Minibinder variants against a PPOX class oxidoreductase

The target is a TIGR03618 family F420-dependent PPOX class oxidoreductase from Actinomycetes.

Target sequence: MTAATTDATTTDTATPDDGPRPLAETLDEAYLSFWREYHLCTLTTLRPDGTPHVVPVGVTFDPDTGIARVITGRDSRKARNVRAAGPAGARAAVCQTDRKRWATLEGTAFLRDDPASVADAERRYAERYRPPSANPDRVVIEIHVTRTLGRA

Starting binder sequence: SRHLSKEEINQIRILVAEARKLIEQHENGEISAAEFIRLMSPTMAQIFAIEDKRTAPTKTKEEKEVEKLVKPVNEYYAHVVIEYAQQQ

Modelled complex:
């Protein structure tokens, strides 16, 4: 029942503040550090028929902008799922676990294929993981995080 | 509260040695990413199953030493999985 017991993280989006605050100001350091550690993640996207697609991915999370990034090939199922959702964006979530520790980022995903966005995502990926293999067809799934879950 | 036994520590060392051989084979091009993942998955699962038997809040010197050995093989395994999944 870990997801139900950690719903307290959703209160940081409902806090009665004057305007929005960066996630970096509302998430504790253990949670942020967990996203910097080397962990295999999963990405969930929805196919056009609404069924889930779940695959292993690398994730980089920028708490200052609230953006989580997944690099992939332009014709991957996950990229096609995000593209099919149109300009309003795709529902998406990423999750990582390490024994009892876990974290999920939920939000709205958009596809970026401009060279600057791809290069930035590749640099971020290399900082967390390893330099990615060369891929001229690479695109970025940018998840604008609206809800954080987990216990790190 | 429980620490890993000497036998459990030694088994992790053996499993890490097996993992390193698989990594070497994949690095040398002797096995594909798909075959590497198929063979490595049960090896990594066994390591984690043993590690999960520790419930003590702190780690012994031997537990810390084997943790340092497991980390790079787990990171290599995760790397191959991520790269392979990008094609799916």
């Amino acid at each position: 029942m870990t997801a139900a017991t950690t719903d307290a993280t959703t209160t940081d989006t409902a806090t009665p503040d004057d305007g929005p605050r960066p996630l970096a100001e509302t998430l504790d350091e253990a949670y942020l550090s967990f996203w910097r550690e080397y962990h295999l993640c999963t990405l969930t996207t929805l196919r056009p028929d609404g069924t889930p697609h779940v695959v292993p991915v690398g994730v980089t999370f920028d708490p200052d902008t609230g953006i989580a990034r997944v690099i992939t090939g332009r014709d991957s199922r996950k990229a096609r799922n995000v593209r099919a959702a149109g300009p309003a964006g795709a529902r998406a979530a990423v999750c990582q676990t390490d024994r009892k520790r876990w974290a999920t980022l939920e939000g709205t995903a958009f596809l970026r294929d401009d060279p600057a966005s791809v290069a930035d995502a590749e640099r971020r990926y290399a900082e967390r993981y390893r330099p990615p293999s060369a891929n001229p067809d690479r695109v970025v799934i940018e998840i604008h995080v609206t809800r954080t879950l987990g216990r790190a | 509260s429980r620490h890993l036994s000497k036998e459990e520590i030694n088994q992790i060392r053996i499993l890490v040695a097996e993992a390193r051989k698989l990594i070497e084979q994949h690095e040398n091009g002797e096995i594909s990413a798909a075959e590497f993942i198929r063979l490595m998955s049960p090896t990594m699962a066994q390591i984690f199953a043993i590690e999960d038997k520790r419930t003590a809040p702190t780690k012994t010197k031997e537990e810390k030493e084997v943790e340092k050995l497991v980390k790079p093989v787990n990171e290599y395994y995760a790397h191959v999985v991520i790269e392979y999944a990008q094609q799916q």

Every structure and binding effect described here is computed, and none has been measured.

1. The starting binder is the first working design, and its Q86, in helix 3, only brushes target I71, T72, G73, S76, K78 and R138. What does Q86->L do? Computed binding goes down, so Q86 stays. The variant has no reliably predicted placement on the target, but this largely polar patch probably suits a hydrocarbon side chain poorly.

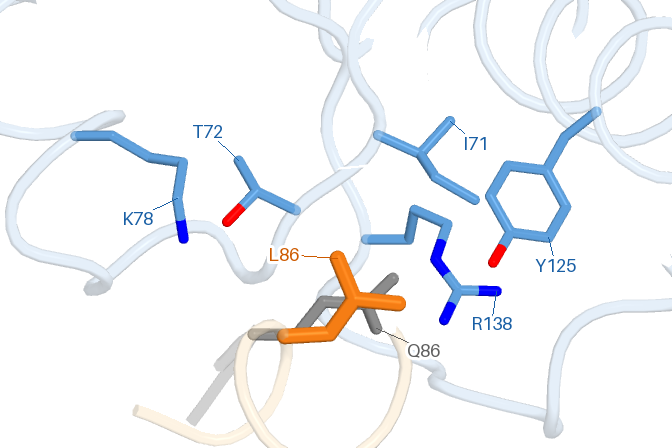
Q86->L, with the old side chain in gray, the new one in orange, and target I71, T72, K78, Y125 and R138 in blue. These views use one predicted model apiece and draw its polar contacts as dashes; the text follows the consensus of the predictions, so the two can differ.

2. Binder E75, in helix 3, rests against target Y38 and shares a backbone hydrogen bond with it. What follows when E75->Q removes the charge but keeps the shape? The edit lowers computed binding and is set aside. The modelled complex is too uncertain for its contacts to explain why.

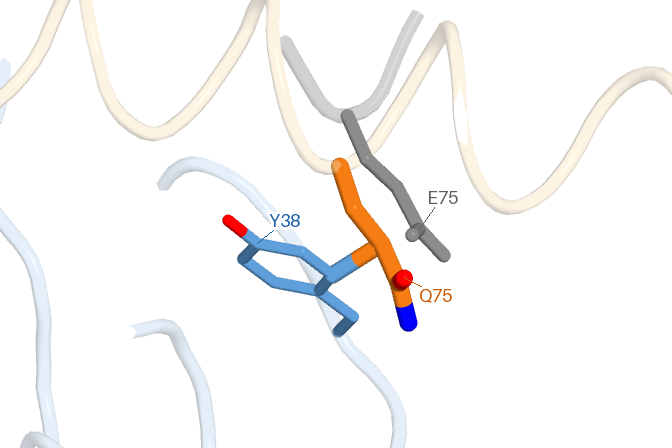
E75->Q beside target Y38.

3. The binder ends in a loop, where Q88 grazes target R77. How does Q88->A fare? Computed binding goes up, and A88 joins the working design. The alanine sits against target V55 and forms a backbone hydrogen bond with target K78. A small methyl group seems to let the tail settle closer than a long, polar glutamine does.

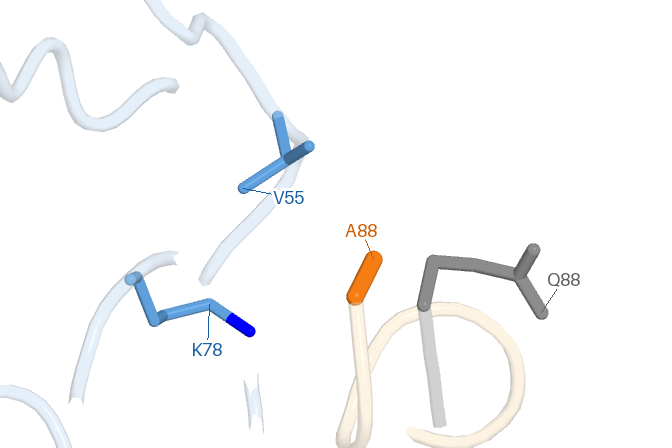
Q88->A with target V55 and K78.

4. In binder helix 3, V81 lies against target L40 and P56. What is the effect of V81->Y? There is a large drop in computed binding, and valine is kept. No trustworthy bound arrangement emerges, though a plausible reading is that tyrosine's ring and hydroxyl demand more room than this nonpolar spot offers.

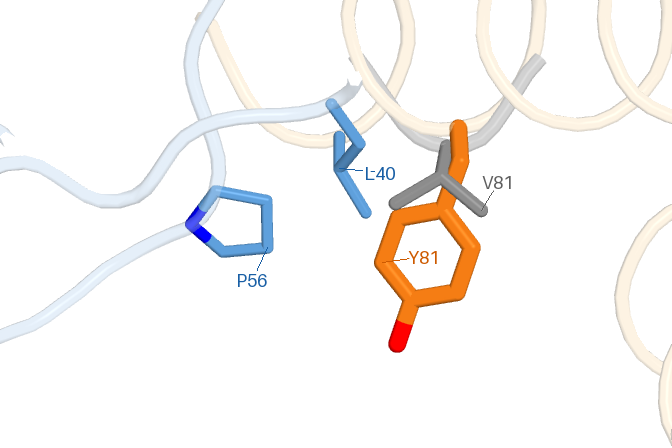
V81->Y near target L40 and P56.

5. In the working design, Q86 now makes hydrogen bonds involving backbone atoms with target T72 and K78. Which way does Q86->E move computed binding? It goes up, and E86 is carried forward with A88. Glutamate keeps backbone hydrogen bonds to both residues, presses against T72 and adds a salt bridge to target R138. Since glutamine and glutamate are nearly the same size, the charge pairing is the likely source of the gain.

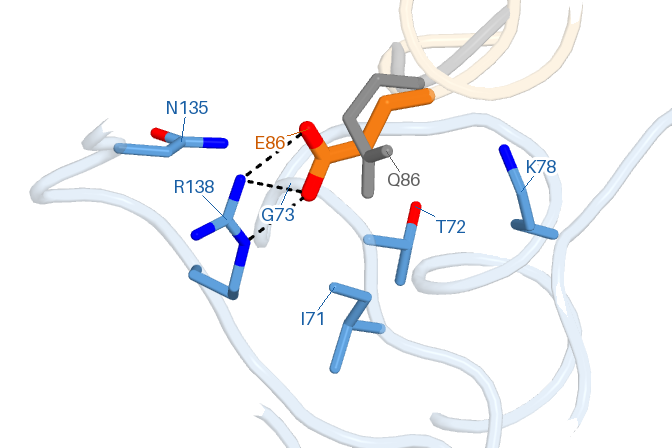
Q86->E among target I71, T72, G73, K78, N135 and R138.

6. With binder E86 lying against target T72 and paired with target R138, what comes of E86->H? Computed binding falls sharply, so glutamate remains. Histidine preserves the backbone hydrogen bonds to target T72 and K78 but loses the packing and the salt bridge. Its mostly neutral ring apparently cannot stand in for a carboxylate.

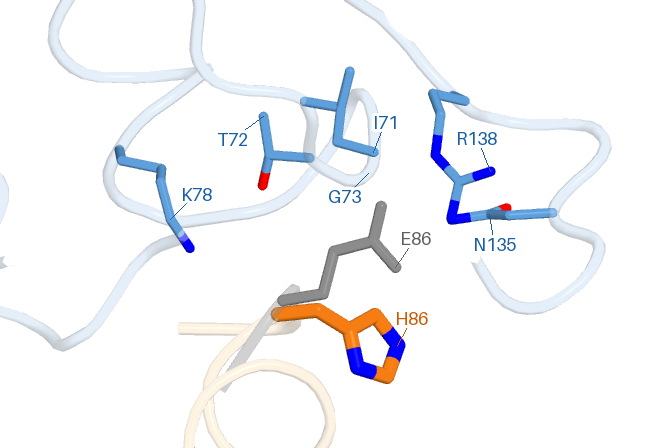
E86->H with target T72, K78, R138 and their neighbors.

7. Q87, in the binder's terminal loop, has only faint contact with target G73, S76, R77, K78 and N135. What happens with Q87->I? Computed binding goes down, and the edit is dropped. Isoleucine merely skims target S76, R77 and K78. Such light contacts explain little, although a branched hydrophobic group may be poorly suited to these polar surroundings.

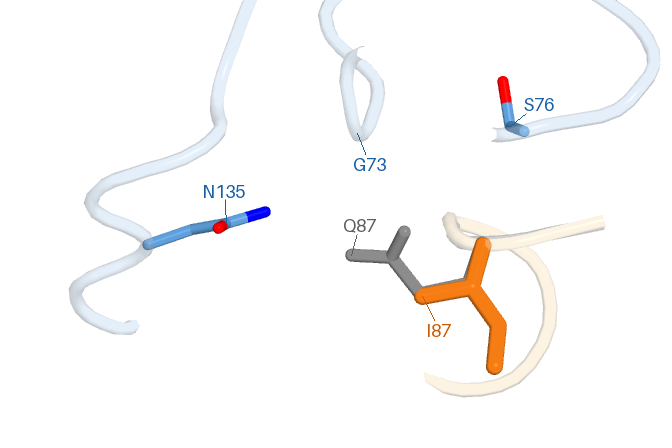
Q87->I near target G73, S76 and N135.

8. E75->F puts an aromatic ring where the binder's glutamate touches target Y38 and shares a backbone hydrogen bond with it. How does this variant compare? Its computed binding is lower, leaving E75 in place. Phenylalanine still meets Y38, but the hydrogen bond is gone, and the ring perhaps offers nothing to make up for it.

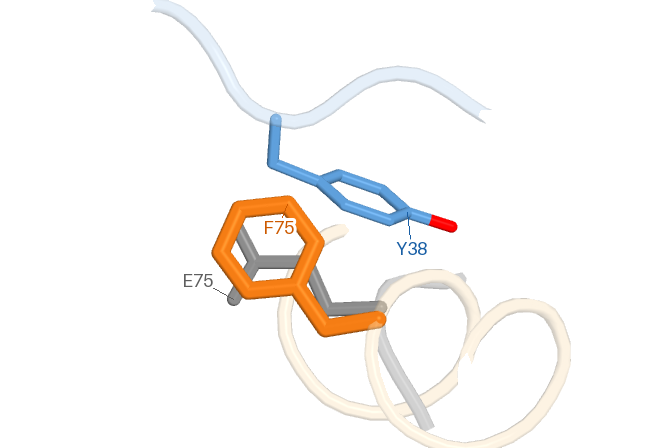
E75->F next to target Y38.

9. Binder E86 has its salt bridge to target R138 and close contact with target T72. What does E86->L bring? It brings a steep fall in computed binding and is not adopted. Leucine reaches target I71 and retains the backbone hydrogen bonds, but the salt bridge disappears and binder A88 comes away from target V55. The new nonpolar contact appears to be a poor trade for the charge pair.

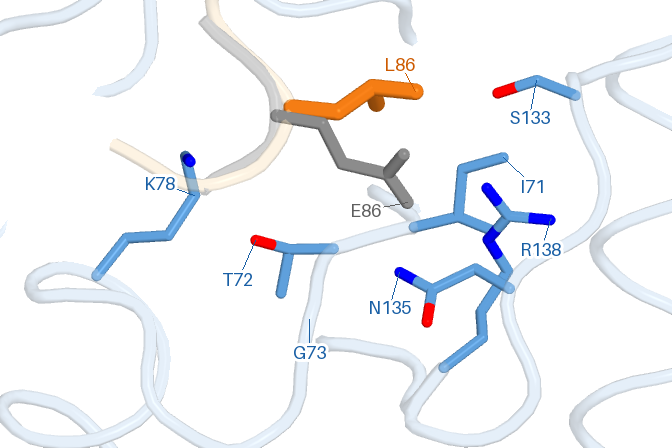
E86->L amid target I71, T72, K78, R138 and nearby residues.

10. In binder helix 2, F48 leans on target R99. Does adding a hydroxyl through F48->Y matter? Computed binding stays about the same, and the working design keeps F48. Tyrosine makes only glancing contact with R99, which suggests that snug packing of this ring contributes little.

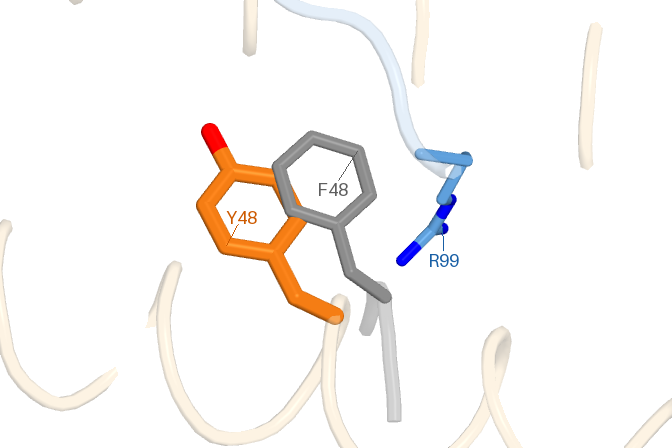
F48->Y beside target R99.

11. Binder A85, in helix 3, fits against target P56 and has a backbone hydrogen bond to target K78. What results from A85->G? Computed binding goes far down, so alanine is retained. The K78 bond survives and binder E86 gains a backbone-to-backbone hydrogen bond with target G73, but the P56 contact is lost, as is that between binder A88 and target V55. The methyl group probably helps seat the helix end, which flexible glycine may also loosen.

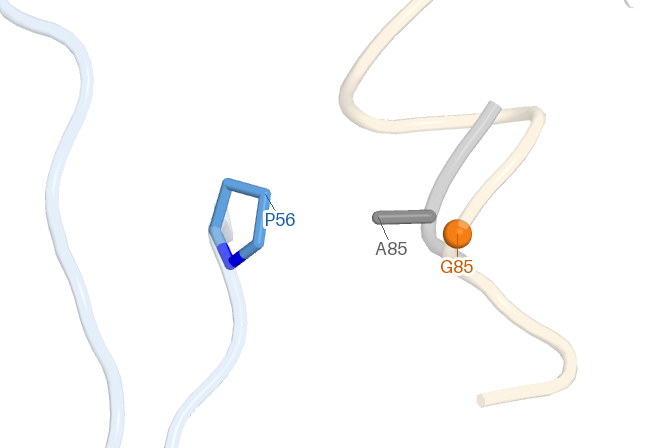
A85->G with target P56.

12. From binder helix 3, I82 nestles among target L40, V57, G58, Y125 and Y129. How does the rearranged branching of I82->L fare? It leaves computed binding essentially unchanged, and I82 stays. Leucine keeps all of these contacts except Y125, so the pocket seems to accept either aliphatic shape.

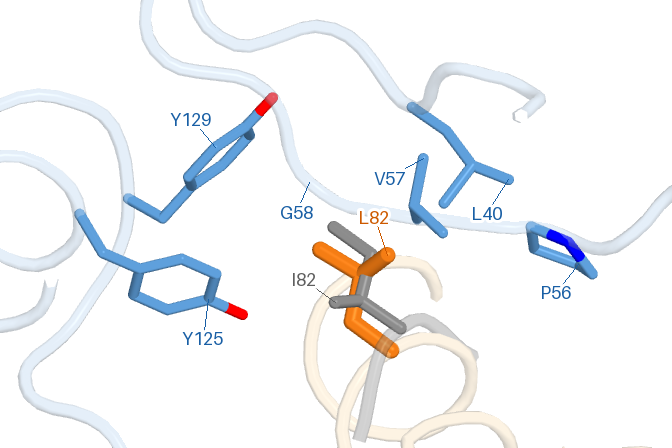
I82->L among target L40, P56, V57, G58, Y125 and Y129.

13. What about I82->H, which replaces the same binder isoleucine between target L40, V57, G58 and the two tyrosines? Computed binding drops a long way, and the edit is discarded. The binder can no longer be placed with confidence. Burying a polar ring is likely to be costly in a pocket that accommodates isoleucine and leucine alike.

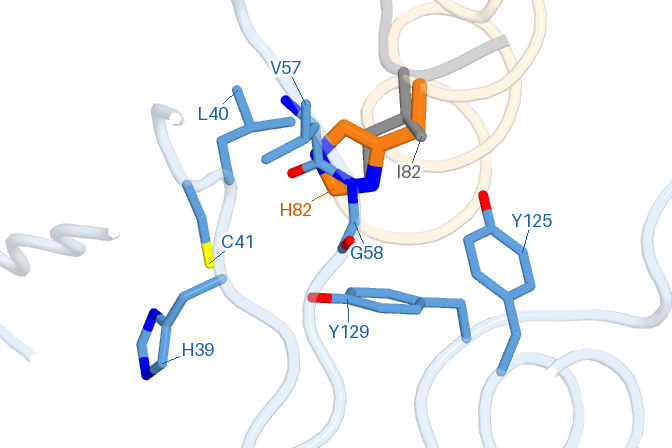
I82->H with target H39, L40, C41, V57, G58, Y125 and Y129.

14. Q87->S shortens the binder loop residue that lightly meets target G73, S76, R77, K78 and N135. Where does computed binding go? It holds about level, and glutamine is kept. Serine just brushes target S76, R77 and K78. Taken with the isoleucine variant, this hints that polarity matters more here than length.

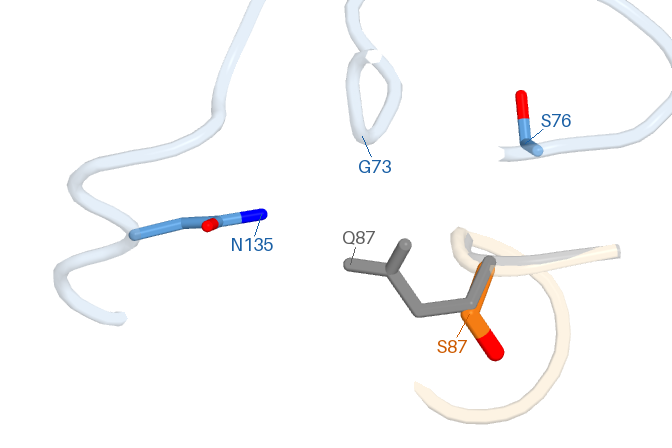
Q87->S near target G73, S76 and N135.

15. Binder A78, in helix 3, scarcely reaches target Y38 and L40. What does A78->I do? Computed binding goes up by a large margin, and I78 enters the working design alongside E86 and A88. Isoleucine makes close contact with target Y38, H39 and L40. The larger hydrophobic side chain probably fills space that alanine leaves open, extending the nonpolar surface formed by binder V81 and I82 one turn along the helix.

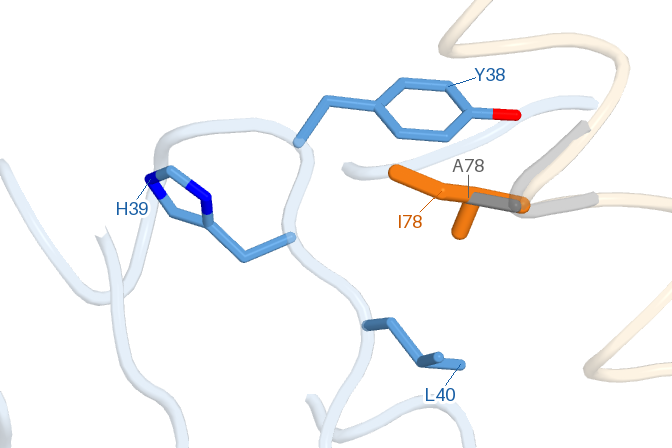
A78->I with target Y38, H39 and L40.

16. Y76, in binder helix 3, lies against target R130. What follows from removing its hydroxyl with Y76->F? There is no appreciable change in computed binding, so Y76 remains. Phenylalanine hardly touches R130, implying that neither the hydroxyl nor tight contact here is essential.

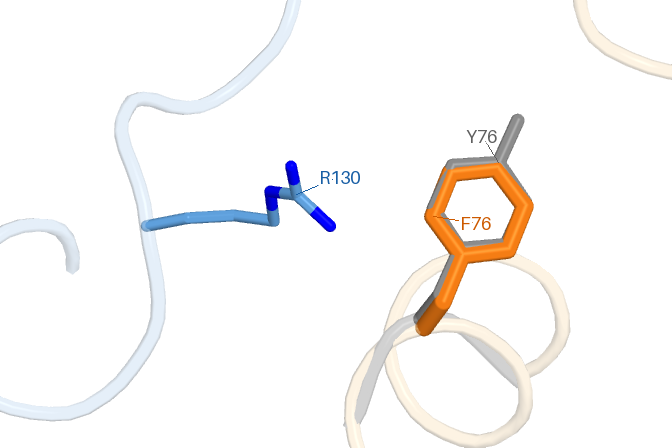
Y76->F beside target R130.

17. Binder E75 still has its packing and backbone hydrogen bond with target Y38. How does E75->L turn out? Computed binding is much as before, and E75 is retained. Leucine contacts target Y38, Y129 and R130. Binder K71 and N74 also settle against Y38, K71 with a backbone hydrogen bond, while binder V81 loses its contact with target P56. These gains and losses may cancel, and a negative charge at position 75 seems dispensable, at least with I78 present.

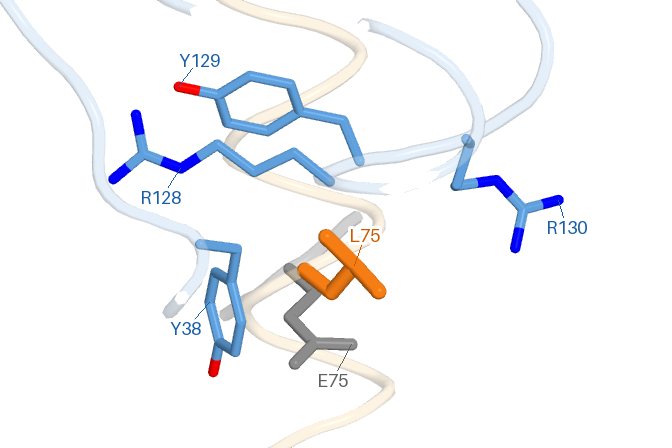
E75->L near target Y38, R128, Y129 and R130.

18. Binder E86 now has a hydrogen bond to target N135, besides its contacts with target T72, K78 and R138. What does E86->H do in a working design that contains I78? Computed binding goes down, and E86 stays. Histidine maintains the T72, K78 and N135 contacts and adds a hydrogen bond to the backbone of target G73, but has no salt bridge to R138. This again points to the value of the charge pair.

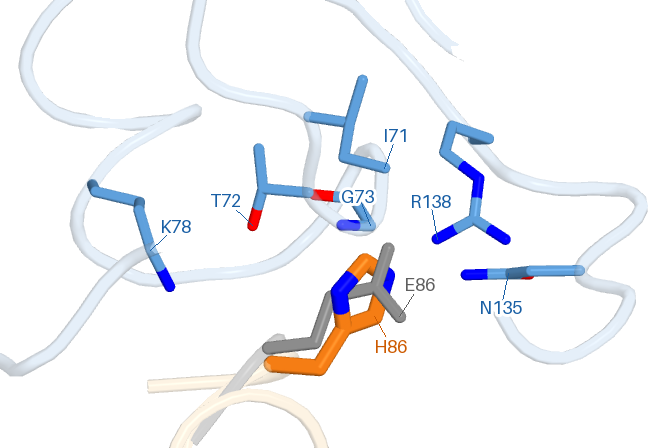
E86->H among target I71, T72, G73, K78, N135 and R138.

19. Binder E83, in helix 3, sits against target S133 and forms hydrogen bonds with both its side chain and its backbone. What is the outcome of E83->W? The edit sends computed binding down and is left out. Tryptophan only grazes S133, and both hydrogen bonds vanish, presumably because the bulky indole cannot accept them as a carboxylate does.

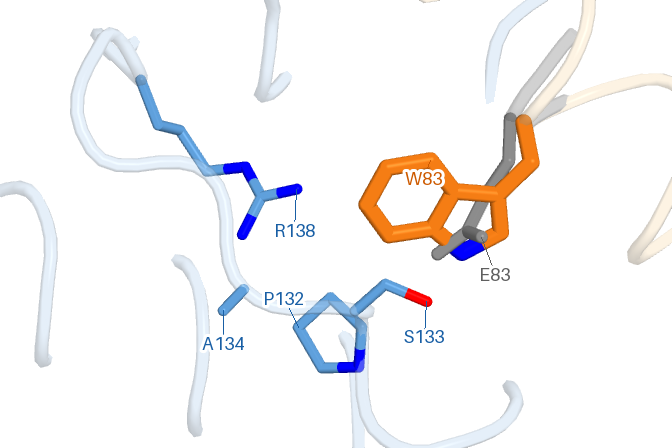
E83->W with target P132, S133, A134 and R138.

The best design overall carries A78->I/Q86->E/Q88->A. Its computed binding is far above that of the start, and its interface is predicted with confidence.

Final binder sequence: SRHLSKEEINQIRILVAEARKLIEQHENGEISAAEFIRLMSPTMAQIFAIEDKRTAPTKTKEEKEVEKLVKPVNEYYIHVVIEYAEQA

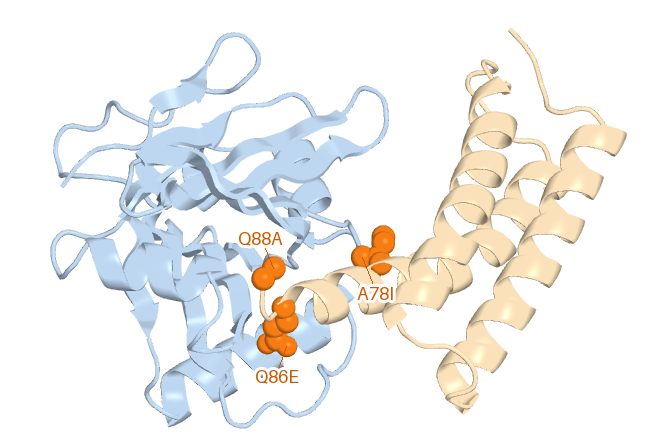
The whole final complex, with the target in pale blue, the binder in pale orange and the side chains from A78->I/Q86->E/Q88->A as orange spheres.

Against this target, the predictions favor a binder whose helix 3 presents a closely fitted nonpolar face. That means isoleucine at 78 for target Y38, H39 and L40, a compact valine at 81 and alanine at 85 for target P56, and isoleucine or leucine at 82 for the pocket around target V57 and Y129. Beside that face, they favor glutamate at 86 to pair with target R138, glutamate at 83 to accept hydrogen bonds from target S133, and a small alanine at 88 against target V55.

Binder positions 48 and 76 take either phenylalanine or tyrosine, 87 takes glutamine or serine, and 75 takes glutamate or, alongside I78, leucine. Binder E51 and D52 form modelled salt bridges with target R99, though no variant tests their worth. The largest predicted losses, and so the main things to avoid, come with a bulky ring at 81, a polar ring at 82, glycine at 85 and removal of the negative charge at 86. The predictions also disfavor glutamine or phenylalanine at 75, tryptophan at 83 and isoleucine at 87.